Designing a nanobody against a RidA family protein

The target is a RidA family protein from unclassified Chloroflexota: MITRQESRHVITGHESKLDGKPAYSSAVVAGGTIYLAGATSGRDAAGNVVGRGDIEAQTIAVFESLKSTLAATHATFADLTKITVLATKLEYRAKIGEVRSRYIPQPPPASTFMVVSSLADPEFLVEIEGIAVVSAKA

The starting nanobody, with both chains numbered sequentially, is: EVQLVESGGGLVQAGGSLRLFCAASGFTVKDYPMAWLRQAPGKRREWVALIFTMGHTFYADSVKDRFTISRDNAKNTVSLQMNSLKPEDTAIYFCARGFLEGDVLWGQGTQVTVSS

In silico complex, binder last:
Amino acid sequence: MITRQESRHVITGHESKLDGKPAYSSAVVAGGTIYLAGATSGRDAAGNVVGRGDIEAQTIAVFESLKSTLAATHATFADLTKITVLATKLEYRAKIGEVRSRYIPQPPPASTFMVVSSLADPEFLVEIEGIAVVSAKA
Amino acid sequence: EVQLVESGGGLVQAGGSLRLFCAASGFTVKDYPMAWLRQAPGKRREWVALIFTMGHTFYADSVKDRFTISRDNAKNTVSLQMNSLKPEDTAIYFCARGFLEGDVLWGQGTQVTVSS
């Protein structure tokens, strides 16, 4: 007999919406693995892009959002195994890496960096997605 | 229960300074992004200043270099130092937990009035 492992969907309230409903889950937890949706800097209460025109500010906001999502799944940045970094310009790589080092402890996760022509809103400069595995500790 | 209580507002002459305080209870300010927002009469609430959990700060262009957000973890408070005040800064100022639309919890506000 084949049994299916149920996944857990995490909705943080930061997701974009279609017809008043979340367009995606910020995280899906399945079998001890956490799949993190790509996070951007998002929009503040006034609707403005957080950290507009500022790669450092946007990268910080991305990691602060990922931190909140990981906490909702009972995980931390230490549980990350993979991240994928999407930036709109190659020149952003150095600053993104510097900010990343403030949030992600050693040893670091596997990482991909790539430049894309645009994110979902052209004012977003960086988007980061990830995969975490929950550590079973005593 | 989560509560945010703002204080320190008042009437001040243009060019003057005020310091606002936000006392938080029911959570630790260090663990959350904290913000100040403001709402002028007949206008939408707008973001003013933000401090992230790692201590990074960001400001709206209209207040940059004049306002400073800071956090006192021992007192569990957030403050906003407002210098070189202008009549355009007249508003109710709100302390808030969070920074993204739909995720913000805020207090009742404190009135700041800047006379010319």

Every structure and outcome here comes from computer prediction, and none has been measured.

Q: The first candidate carries D103W in the binder's CDR3. What is the predicted consequence for binding?

A: Decline, and a large one. D103 lies against target H14 and hydrogen bonds to it. Tryptophan gives up both contacts for target D44 and A45, and binder L37 replaces E101 against A45. The bulky ring seems to unsettle the loop. The starting design remains the baseline, the design to beat.

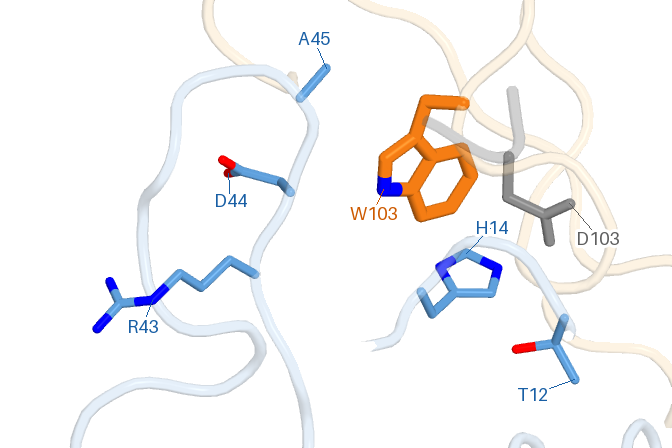
D103W near target H14, D44 and A45, with the old side chain gray, the new one orange and target residues blue. These views use one predicted model apiece and draw its polar contacts as dashes; a bond that most other predictions lack is treated as absent in the text.

Q: Now take F99W, also in CDR3. Is it predicted to help, hurt or be neutral?

A: It helps. Tryptophan keeps phenylalanine's packing on target V50 and A61 and adds a hydrogen bond to the backbone of target S41. Its ring NH, which phenylalanine lacks, plausibly explains the gain. Binder L50 also reaches target V50, although binder D103 loses its hydrogen bond. F99W joins the baseline.

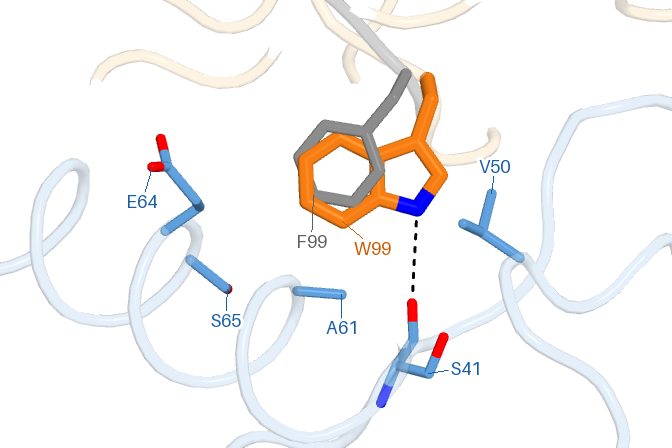
F99W with target S41, V50 and A61.

Q: What should F58M, in CDR2, do to complex formation?

A: It is predicted to leave it about the same. F58 rests on target A57 and I60, while methionine keeps A57 and trades I60 for V50. Binder L50 loses that valine, and binder W99 picks up target E64 and S65. The exchanges appear to cancel, and the baseline keeps F58.

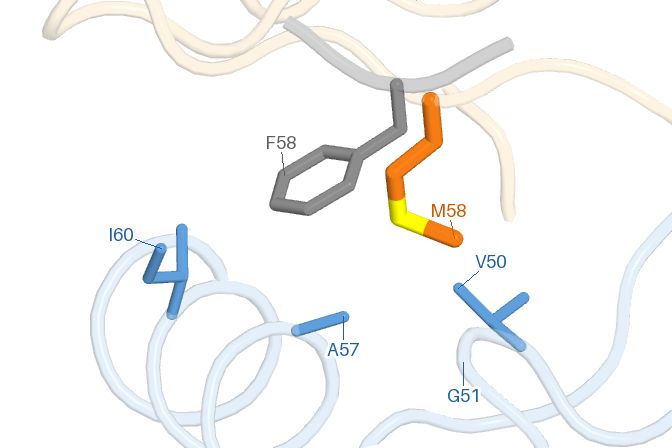
F58M with target V50, A57 and I60.

Q: Does F58P weaken or strengthen the modelled association?

A: It strengthens it. Proline leaves target A57 and I60 and touches only V50. Meanwhile the binder's framework engages: R44 settles against target A45 and A46, and R45 forms a backbone hydrogen bond with A46. A compact residue may let the framework move closer. F58P is carried forward.

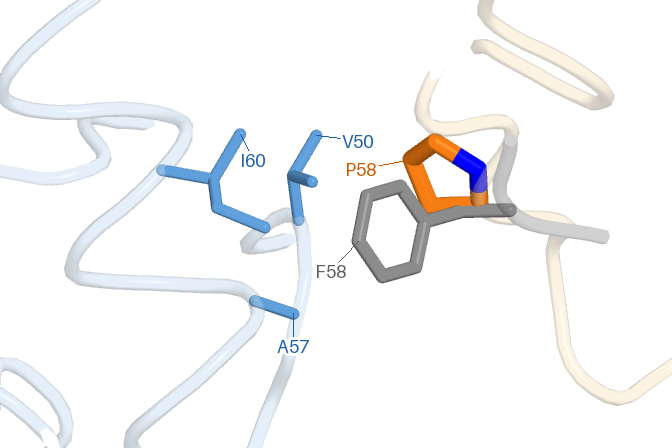
F58P with target V50, A57 and I60.

Q: Is E101H, in CDR3, a predicted improvement or regression over the baseline?

A: A large regression. Histidine keeps glutamate's backbone hydrogen bond to target R43 and its packing on D44 and A45, so the local contacts do not explain the drop. Elsewhere, binder R44 leaves target A45, and binder E46 loses a hydrogen bond to target N48. Glutamate may help seat the framework, and it stays.

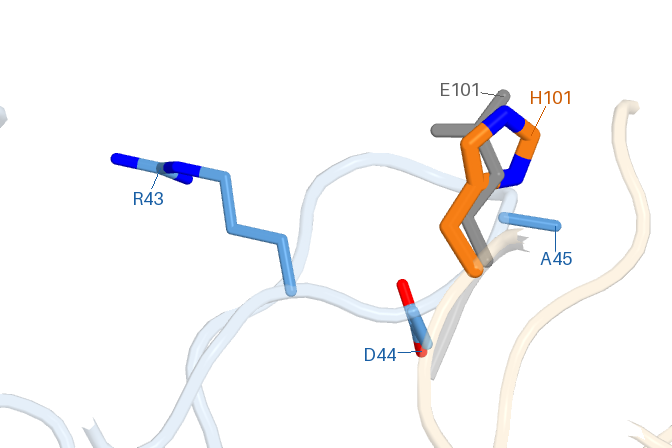
E101H with target R43, D44 and A45.

Q: Which word describes the predicted binding effect of G102Q, next along CDR3?

A: Decline, by a wide margin. G102 only grazes target T12, G13 and H14, and glutamine finds no lasting partner. Binder E101 loses its contacts with target R43 and D44, and binder R45 its backbone bond to target A46. The loop may need a shape that glycine adopts most easily. G102 is retained.

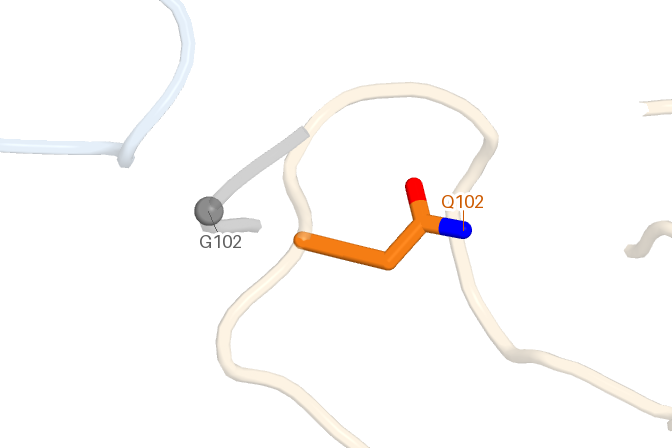
G102Q, with the earlier binder laid onto the new pose.

Q: How would you rate T53Y, in CDR2, for predicted binding?

A: It hurts badly. T53 sits against target E64, hydrogen bonds to it through both backbone and side chain, and also bonds to target K67. With tyrosine, no reliable binding arrangement emerges. Its hydroxyl lies at the end of a long ring, probably too far out to replace threonine's. The mutation is dropped.

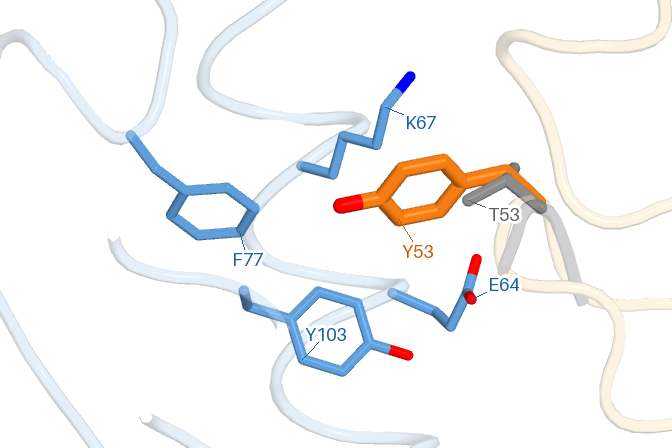
T53Y with target E64, K67 and Y103.

Q: How should F52I, one position earlier, affect complex formation?

A: It is predicted to disfavor it strongly. F52 spreads across target V50, I60, A61 and E64, whereas the isoleucine variant cannot be placed with confidence. Both residues are hydrophobic, so this patch seems to need the ring's shape as well. The baseline is unchanged.

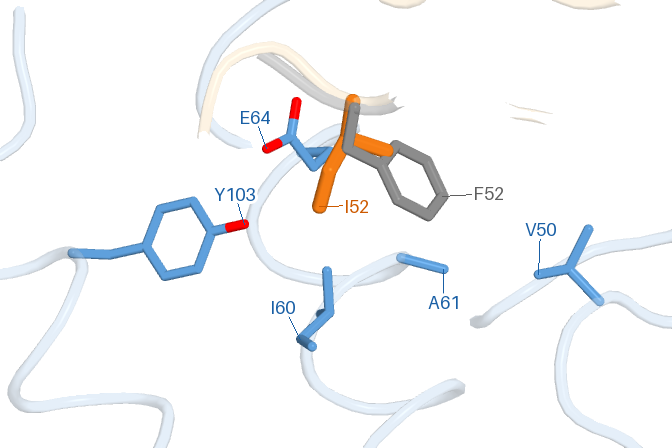
F52I laid onto the earlier design's pose, with target V50, I60, A61 and E64.

Q: Is F52N expected to weaken or strengthen the association?

A: It weakens it greatly, and again the way the proteins meet is uncertain. A short, polar amide is probably poor cover for the largely nonpolar surface beneath F52. Phenylalanine stays.

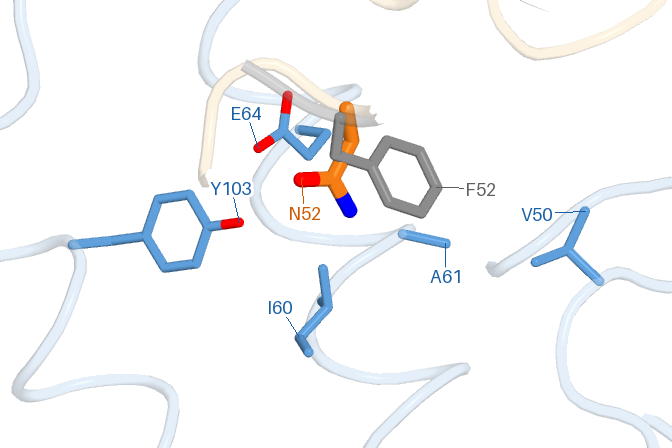
F52N laid onto the earlier design's pose, with target V50, I60, A61 and E64.

Q: Would L50E, in CDR2, be an improvement or a regression in predicted binding?

A: A severe regression. Binder L50 makes a hydrophobic contact with target V50, and the glutamate variant yields no trustworthy complex. Burying a charge against valine would cost it water and offer no partner in return, a likely cause. L50 is kept.

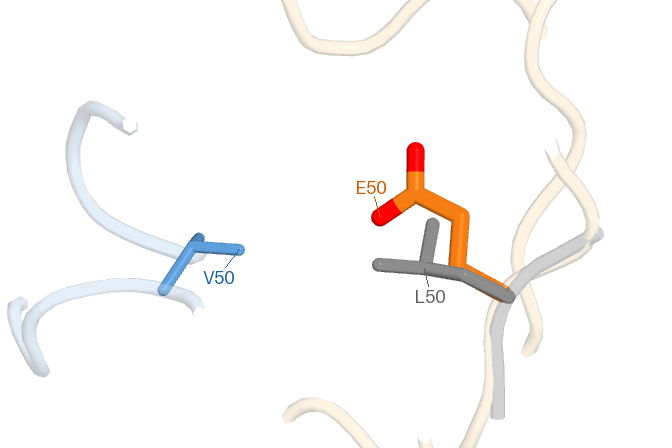
L50E with target V50.

Q: What does the CDR3 mutation L100I do to predicted binding?

A: Improvement. Isoleucine touches target H14 and G42 just as leucine does, and binder F52 even loses target V50, so the contacts offer no clear reason. Branching nearer the backbone might fit better or steady the loop. L100I enters the baseline.

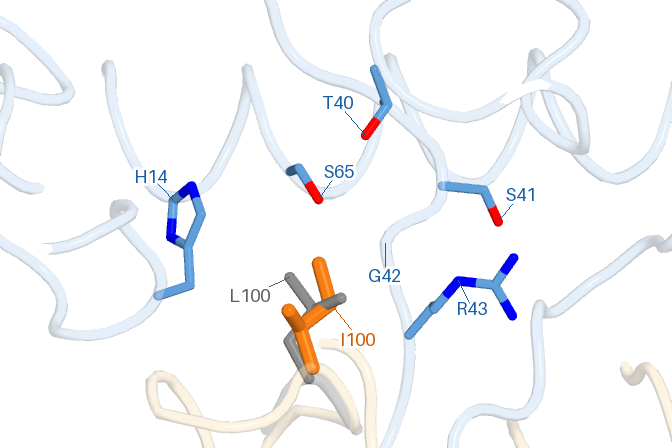
L100I with target H14 and G42.

Q: Should T53I help, hurt or make no difference?

A: It is predicted to hurt. Isoleucine preserves the backbone hydrogen bond to target E64 and packs on E64 and K67, but without a hydroxyl it loses the side-chain bonds to both. Those probably matter, since binder D103 regaining its bond to target H14 does not make up the difference. T53 remains.

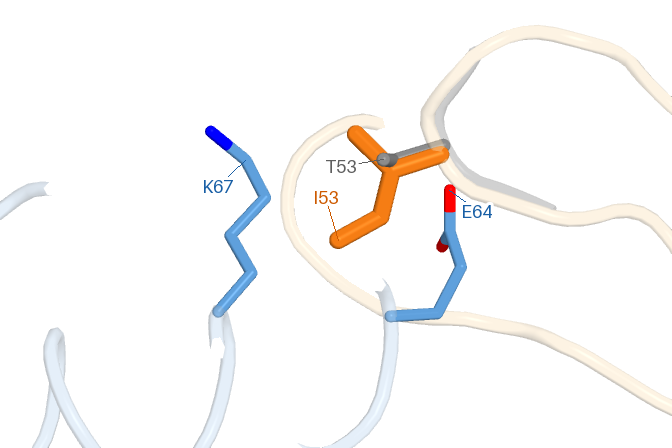
T53I with target E64 and K67.

Q: What do you expect of G102K for complex formation?

A: It is strongly disfavored in the prediction. Where glycine skims the target, lysine reaches target K17 and brings two positive charges together. Binder D103 also loses contact with target T12. Repulsion may add to the cost of replacing glycine, and the candidate is set aside.

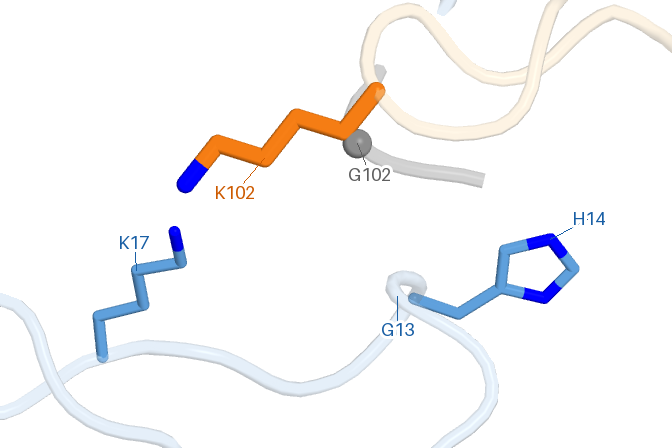
G102K with target G13, H14 and K17.

Q: Does F52W strengthen or weaken the computed association?

A: It weakens it sharply. Tryptophan covers the same target residues, I60, A61 and E64, and binder W99 and D103 gain contacts. However, binder R44 and R45 lose their hold on target A45 and A46. The larger ring may tilt the framework away. The baseline keeps F52.

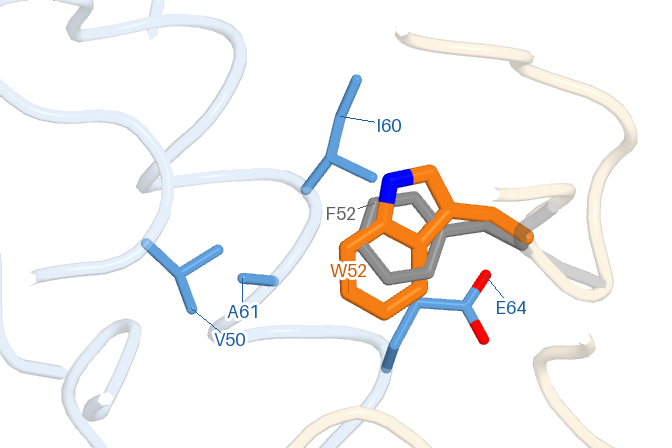
F52W with target I60, A61 and E64.

Q: Against the baseline, is G102D a predicted improvement or regression?

A: A regression, though milder than with glutamine or lysine. Aspartate forms a salt bridge with target K17, and binder D103 gains contact with target G13. Opposite charges may repay part of the cost, but all three replacements trail glycine, suggesting that backbone freedom or lack of bulk matters more. G102 stays.

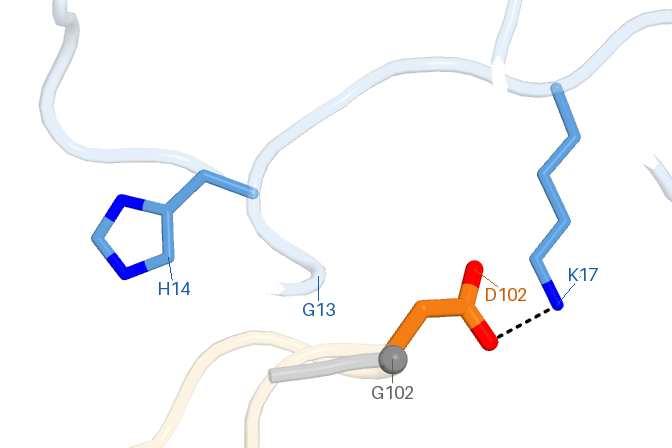
G102D with target G13, H14 and K17.

Q: What verdict sums up the predicted effect of T53D?

A: Decline, and a steep one, with no dependable structure for the complex. Aspartate might pair with target K67, but it would also put a negative charge beside target E64. Threonine's small, neutral hydroxyl can serve both, which may be why it outperforms tyrosine, isoleucine and aspartate. It is retained.

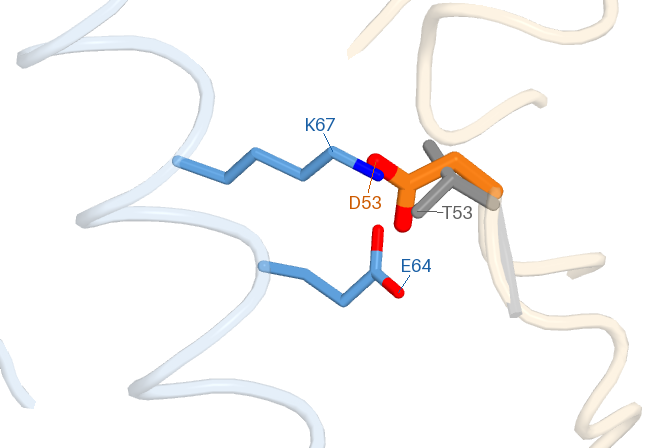
T53D laid onto the earlier design's pose, with target E64 and K67.

Q: Is I100S predicted to help, hurt or be neutral?

A: It hurts a great deal. Serine still touches target H14 and adds a hydrogen bond to it, but loses isoleucine's contact with G42. Binder W99 gains target H14, while binder E101 loses target D44. Filling this space with a nonpolar side chain appears to be worth more than the new bond. I100 stays.

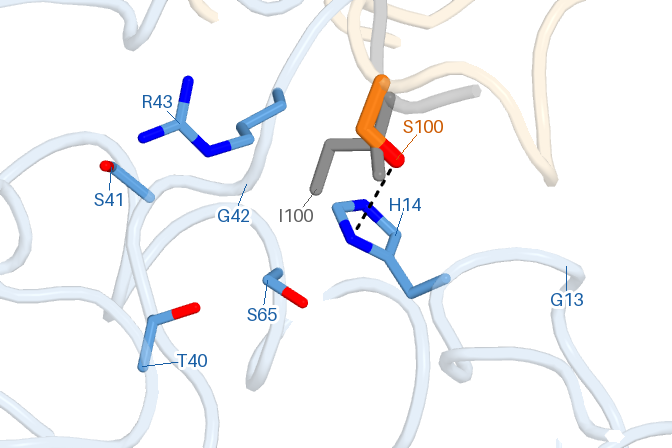
I100S with target H14 and G42.

The best design combines F58P, F99W and L100I. It is predicted to bind far better than the start, with a confidently modelled interface: EVQLVESGGGLVQAGGSLRLFCAASGFTVKDYPMAWLRQAPGKRREWVALIFTMGHTPYADSVKDRFTISRDNAKNTVSLQMNSLKPEDTAIYFCARGWIEGDVLWGQGTQVTVSS

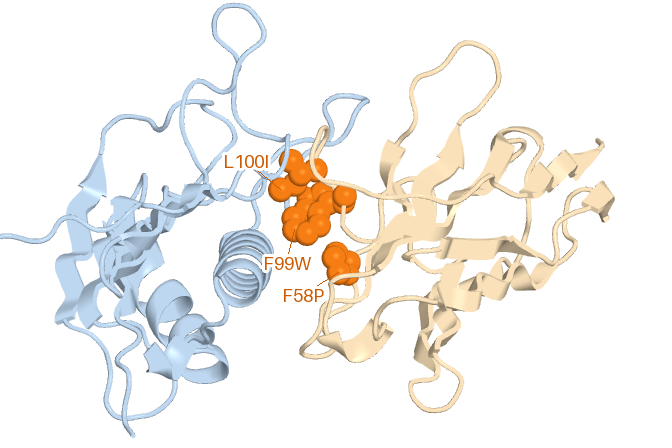
The final complex, with the target pale blue, the binder pale orange and side chains that differ from the start as orange spheres.

So what does this target want? Against its helical surface, the predictions favor phenylalanine at binder position 52, covering target I60, A61 and E64, and threonine at 53, bonding to target E64 and K67. Around target V50 they favor leucine at 50, proline at 58 and tryptophan at 99, which also bonds to the target's S41 backbone.

Along the target's loops, they favor isoleucine at 100 against H14 and G42, glutamate at 101 beside R43 to A45, glycine at 102 and aspartate at 103 near T12 and H14. The binder's framework, R44 to W47, also carries the interface, meeting the target's D44 to V50 loop.

The predictions argue against a charge facing target V50, a smaller or larger residue at binder position 52, bulk at 53 or 103, a small polar residue at 100, replacing G102, and like charges beside target E64 or K17. Judge each mutation across the whole interface, because a new local contact can come with losses elsewhere.